A tryptophan sits in a loop of the target, just ahead of a strand, at a site that mixes hydrophobic helix surfaces with charged loops. The target is a C-type lectin domain-containing protein from Littorina saxatilis.

Its sequence, possibly a single domain, is: MRLGLLTVGLLLPMIDSGVNARRCPDSWTRSGSKCFALVRDKQHWPEAQMTCEVLGGDLAVISNSVENRVVGNMLAVTGTAEAWIGLHDLLTERHFVWRKTNRVPTYTNWNDNQPDNWKGIEHCVTMRRSQKWNDVRSSASLPFVCETGQ

Our 93-residue minibinder starts as: MTFVEEMFADGEKIKNGEKPKYSDREIFLKVLNYFLKDNQELKSQIDEEKSSAKIQLLRNPKTGKDDILQISMNLTTKKGEPMTHPVIYFLKQ

Here is the predicted structure of the unmutated complex.
């Protein structure tokens, strides 16, 4: 029984030969072709995106349940209750898109009754330690997850 | 000094080729305790002898200064299975 916990969803850093740009920096957490890292400093969402860019990436895009679990496990191991990811509706209210790709998500893991932005307030998206997503005002100051690679 | 300040100081020594204040084992234990102090269930599953942490001070291209601290953990469970390798950044001010 190796499943059902953080230990069963672990991904090790790997170096792929013959594939461009998808290699993680040695210290970033790999999930498929993407690498994730946590910034513990608390920043509002737009500043968090700028910091990810300084680190060579973008606020994280979560494209599937494996990536969601990898990031969620990172939050759990570091004692991080909530962190920004790269989803937002800042350009068009109630129209959530990933900032990096400007595409609507095909995978979601919203917390129950979320997103709650239908009150007409612009929001950005967090992941909680539960691995579920919430919409939160972009001005909130939170840790955040960066990604790099393709 | 706070945990973060201590890790910045040792990160600077490591980058400069100087002897850090803390050994690799001491750094790992400080990192583990800092992040997992409130999660004793998970902490109890970690094989401390097979696990490690690394700190590295990095240049911030925006400031031109060495003011980015990277902490990475290589955690292994007592069952011998690897866990997620969390990578954490702190910014200096």
């Amino acid at each position: 029984m190796r499943l059902g916990l953080l230990t069963v969803g672990l991904l090790l850093p790997m170096i792929d030969s013959g594939v461009n740009a998808r290699r993680c920096p040695d210290s970033w957490t790999r999930s498929g072709s993407k690498c994730f890292a946590l910034v513990r400093d608390k920043q509002h969402w737009p500043e968090a995106q700028m910091t990810c860019e300084v680190l060579g990436g973008d606020l994280a895009v979560i494209s599937n349940s494996v990536e969601n679990r990898v990031v969620g496990n990172m939050l759990a191991v570091t004692g991080t209750a909530e962190a920004w990811i790269g989803l937002h509706d800042l350009l068009t209210e109630r129209h959530f898109v990933w900032r990096k790709t400007n595409r609507v998500p095909t995978y979601t893991n919203w917390n129950d009754n979320q997103p709650d932005n239908w009150k007409g307030i612009e929001h950005c998206v967090t992941m909680r330690r539960s691995q579920k997503w919430n919409d939160v005002r972009s001005s909130a100051s939170l840790p955040f997850v960066c990604e790099t690679g393709q | 000094m706070t945990f973060v300040e201590e890790m910045f100081a040792d990160g600077e020594k490591i980058k400069n080729g100087e002897k850090p204040k803390y050994s690799d084992r001491e750094i790992f234990l400080k990192v583990l305790n800092y992040f997992l102090k409130d999660n004793q269930e998970l902490k109890s599953q970690i094989d401390e002898e097979k696990s490690s942490a690394k700190i590295q001070l990095l240049r911030n291209p925006k400031t031109g200064k060495d003011d980015i601290l990277q902490i990475s953990m290589n955690l292994t469970t007592k069952k011998g299975e690897p866990m997620t390798h969390p990578v954490i950044y702190f910014l200096k001010q």

That tryptophan is W28. The binder's Y89 hydrogen-bonds to it from the third strand, whose backbone pairs with target L38 and R40. Binder helices meet target V77 and T78, and a loop lies against target V54. All structures and effects here come from computation, with nothing measured experimentally. Each mutant is compared with the parent sequence, the best design so far.

What happens with L36->F, in the binder's second helix? It is predicted to impair binding severely. Leucine rests against target V77, whereas the mutant has no reliable docking arrangement. A rigid aromatic ring may be too bulky here, so L36 stays.

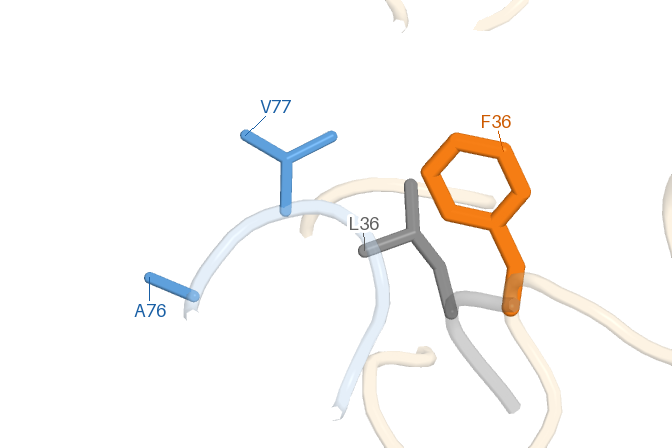
L36->F near target A76 and V77, with the old side chain gray, the new one orange and target residues blue. These views use one predicted model apiece and draw its polar contacts as dashes; some don't hold up in repeat predictions, and the text doesn't count them.

What about P86->A, in the third strand? Predicted binding is improved. Proline and alanine both only graze the target around M74 and V77, but binder L75 and T84 now settle against V77. Proline restricts the backbone and lacks an amide hydrogen, so removing it plausibly lets the strand sit better. A86 is carried forward.

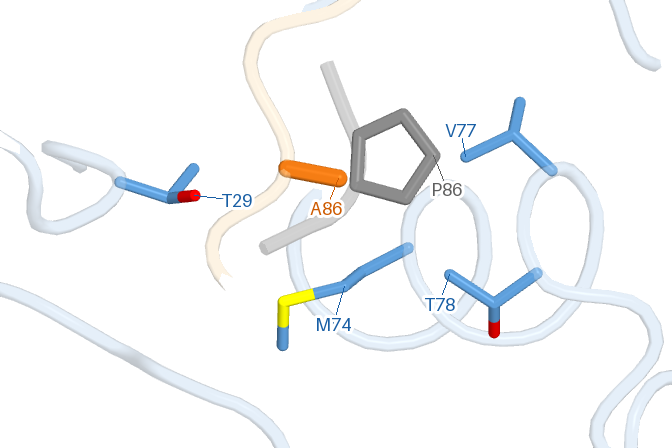
P86->A with target T29, M74, V77 and T78.

Does M83->F, earlier in that strand, make a difference? Predicted binding is essentially unchanged. The ring leans on target V77, which methionine only brushes, and binder H85 gains contact with target T29. Added contact need not bring an advantage, and we keep M83.

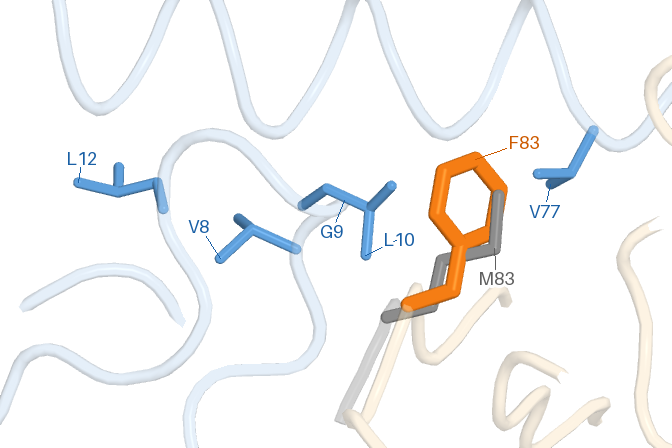
M83->F with target V8, G9, L10, L12 and V77.

How does L91->I fare, in the loop after the strand? It underperforms in silico. The backbone hydrogen bond to target D41 survives, but the side chain no longer nestles against D41, and binder Q93 loses its hydrogen bond to the same residue. Branching closer to the backbone probably gives a poorer fit. Leucine remains.

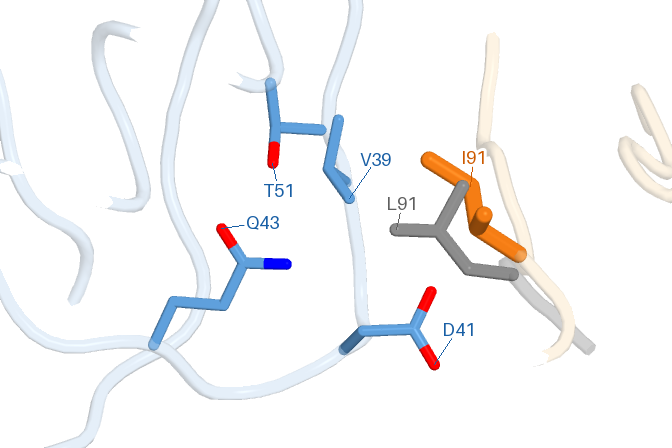
L91->I with target V39, D41, Q43 and T51.

Suppose we combine two loop mutations, N39->D and E49->K? The pair comes out ahead in the prediction. Binder N39 has no lasting partner, but D39 forms a salt bridge with target R129. Position 49 makes no persistent contact in either form. The salt bridge is the likelier explanation, though this mutant cannot separate the two mutations. Both enter the parent sequence.

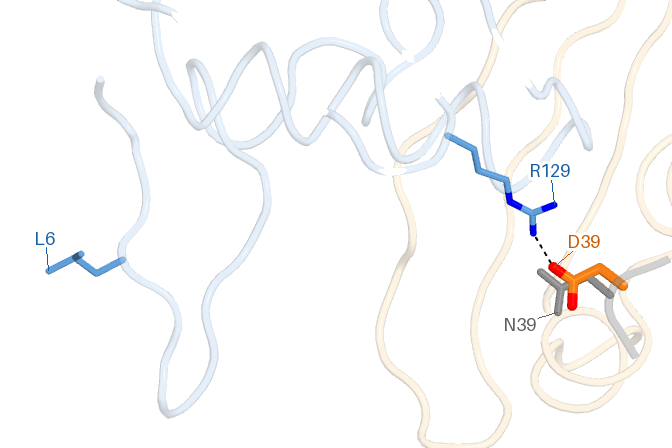
N39->D with target L6 and R129.

Back in the third strand, what does I88->F do? Predicted binding is sharply reduced. Isoleucine lies against target R40 and T78, and with phenylalanine no convincing complex emerges. Hydrophobic character alone is apparently not enough at this position.

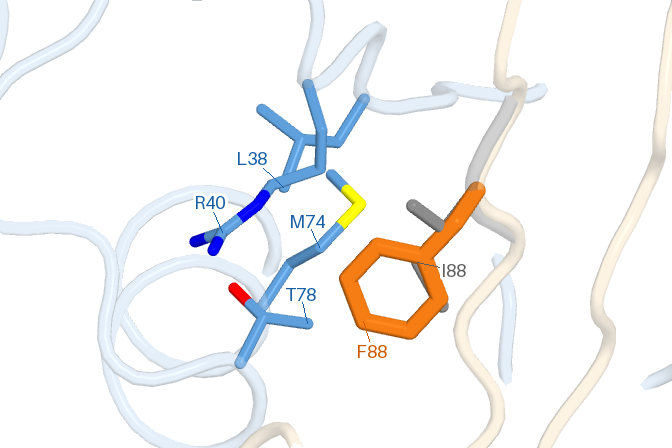
I88->F laid onto the parent sequence's pose, with target L38, R40, M74 and T78.

And I88->R, at the same position? This mutant falls far behind in the prediction. The isoleucine contacts with target R40 and T78 give way to no dependable arrangement. Placing a positive charge beside R40 could be repulsive, although that is only an inference. Neither replacement is kept.

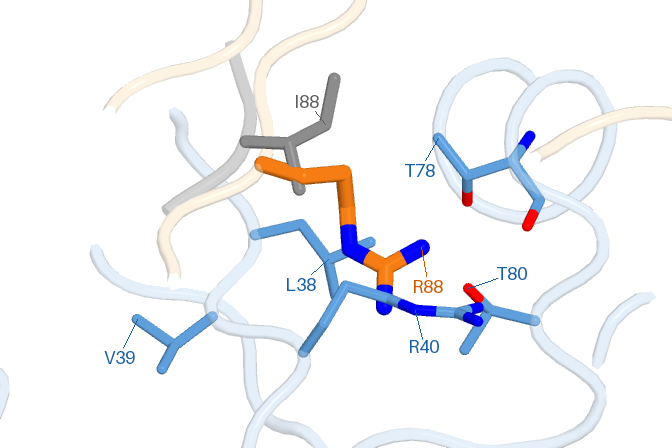
I88->R laid onto the parent sequence's pose, with target L38, V39, R40, T78 and T80.

What would you expect from N60->M, in a binder loop? It is predicted to be harmful. Both side chains merely skim target V54, but binder K62 loses contact with V54, and binder I68 with target L55. Asparagine may help shape the loop that positions these residues, and it stays.

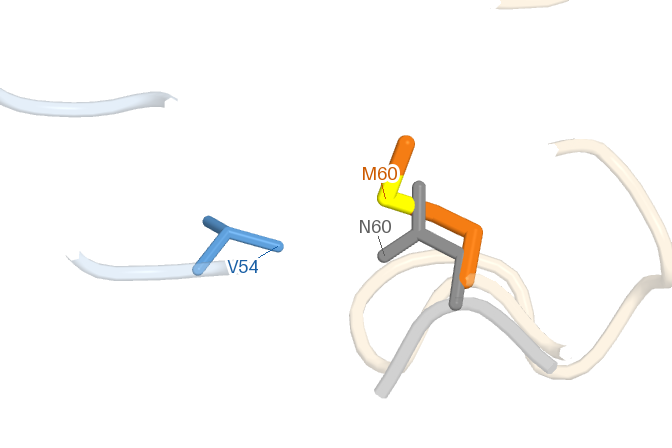
N60->M beside target V54.

Where does I88->Y, in the third strand, leave us? It outperforms the parent sequence in silico by a wide margin. The binder shifts, and Y88 leaves isoleucine's spot by target R40 and T78 for the place first held by Y89. It hydrogen-bonds to target W28, nestles among W28, A37, V39 and L55, and pairs its backbone with L38 and R40. In effect, the strand slides by one residue. Since phenylalanine fares so differently, the hydroxyl probably helps secure this alignment.

Elsewhere, binder K54 gains a salt bridge to target D26, while binder D39 and L42 press against R129 and A76, respectively. Binder I68, M73 and V87 give up their respective contacts with L55, V77 and A37. This mutant becomes the parent sequence.

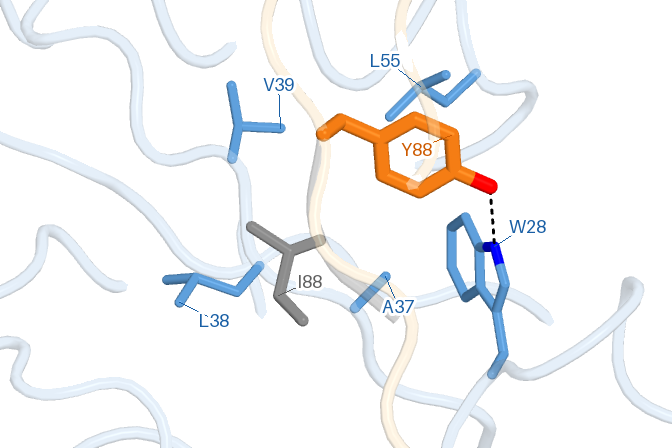
I88->Y with the old binder laid onto the new pose, among target W28, A37, L38, V39 and L55.

What if the adjacent tyrosines change together, as Y88->P and Y89->F? Predicted binding is greatly reduced. P88 retains only the contact with target V39, losing the W28 hydrogen bond and the backbone pairing. F89 loses tyrosine's hydrogen bond and contact with target R40 and hardly reaches D41, while binder D39 sits less snugly against R129. Proline is poorly suited to strand pairing, but either mutation could contribute. Both tyrosines stay.

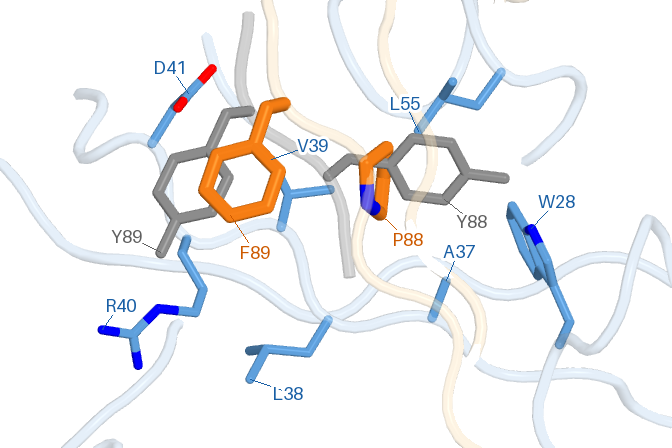
Y88->P and Y89->F with target W28, A37, L38, V39, R40, D41 and L55.

How about L75->K, in the second strand? It comes out behind in the prediction. Leucine covers target V77, whereas lysine scarcely meets it, and close contact is also lost between binder D39 and target R129 and between binder H85 and target T29. A charged side chain seems a poor partner for valine, so we retain L75.

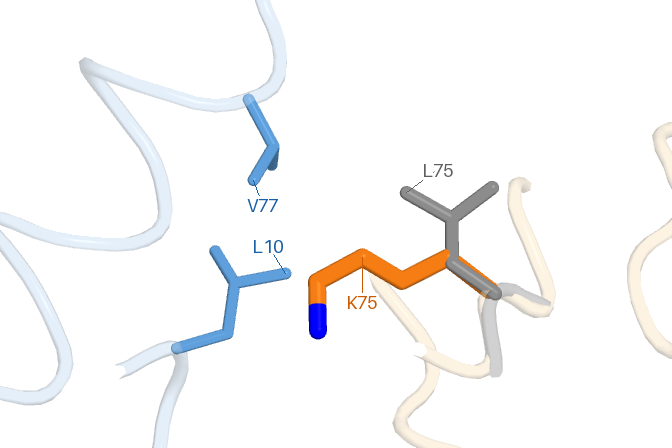
L75->K with the old binder laid onto the new pose, near target L10 and V77.

What follows from the loop mutation D39->K? It is predicted to impair binding heavily. Aspartate forms a salt bridge with target R129, while the lysine mutant cannot be placed with any certainty. Repulsion between like charges would fit both this result and the earlier gain when aspartate arrives alongside K49. D39 remains.

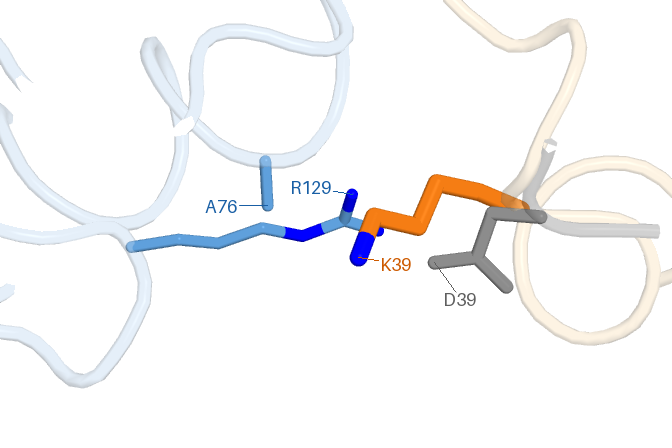
D39->K laid onto the parent sequence's pose, with target A76 and R129.

What is the effect of H85->I, in the third strand? It is predicted to be harmless, with no real gain. Histidine hydrogen-bonds to target T29 and touches T29, M74 and V77. Isoleucine keeps only M74, but binder M83 picks up contacts with target N73 and M74, which may compensate. The parent sequence keeps H85.

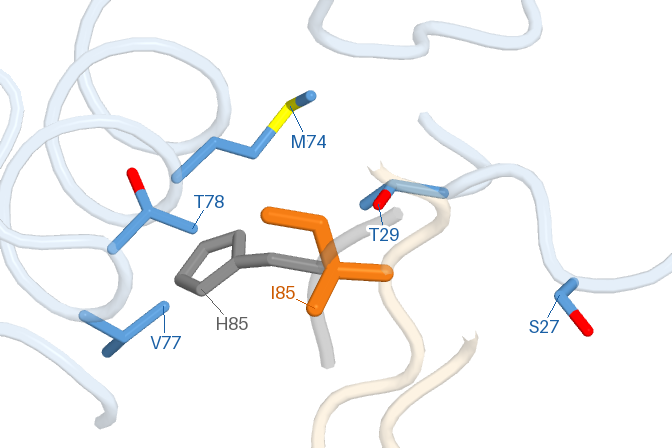
H85->I with target S27, T29, M74, V77 and T78.

Further along the strand, how does Y89->R turn out? It underperforms badly in silico. Tyrosine lies along target R40 and hydrogen-bonds to it, whereas arginine yields no trustworthy complex. Exchanging an aromatic partner for another positive charge is a likely cause, and Y89 stays.

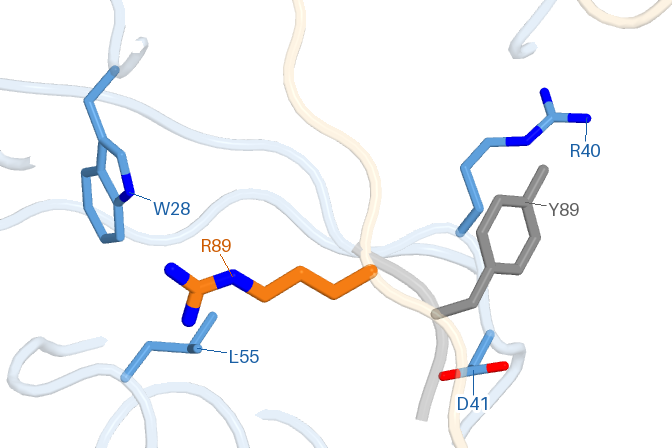
Y89->R laid onto the parent sequence's pose, with target W28, R40, D41 and L55.

And what of Q70->E, in the second strand? Predicted binding is about the same. Glutamine hydrogen-bonds to the backbone of target D26, while glutamate makes only glancing contact, and the salt bridge from binder K54 to D26 disappears. The contacts do not explain why these losses cost so little. Q70 is retained.

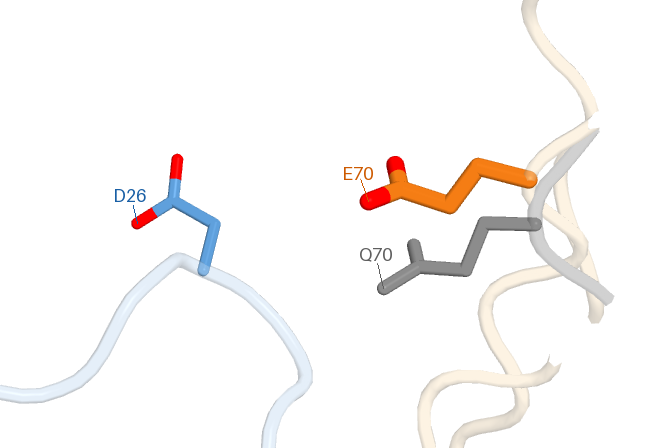
Q70->E beside target D26.

The best design overall carries N39->D, E49->K, P86->A and I88->Y. It comes out far ahead of the start in the prediction, and its interface is modelled with confidence.

Its sequence is: MTFVEEMFADGEKIKNGEKPKYSDREIFLKVLNYFLKDDQELKSQIDEKKSSAKIQLLRNPKTGKDDILQISMNLTTKKGEPMTHAVYYFLKQ

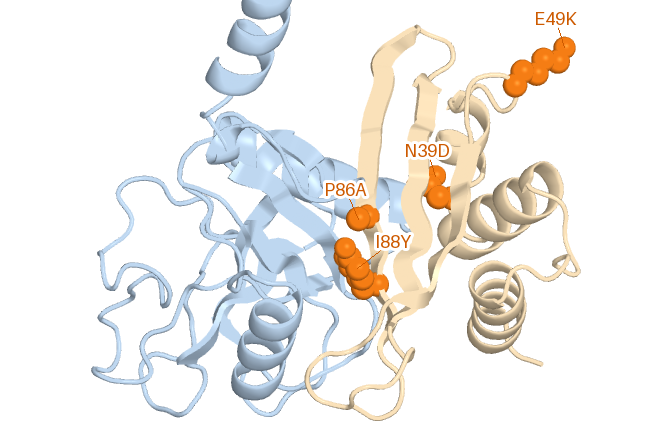
The whole final complex, with the target pale blue, the binder pale orange and side chains that differ from the start as orange spheres.

So what does this target want from a binder? The predictions favor a strand whose backbone hydrogen-bonds to target S27, L38 and R40, with alanine preferred to proline at binder position 86. On that strand, a tyrosine at 88 reaches target W28 and its hydrophobic neighbours, another at 89 lies along R40, and F90, never varied here, covers V39, T51, V54 and L55. Around it, they favor leucines at 36 and 75 against target V77, and an acidic residue at 39 facing R129. Binder positions 70, 83 and 85 tolerate the replacements tried.

The predictions argue against positive charge at binder positions 39, 75, 88 and 89, phenylalanine at 36 or 88, and probably proline within the pairing strand. Before the strand slides, they also prefer N60 to methionine and L91 to isoleucine, so even positions at the rim deserve care.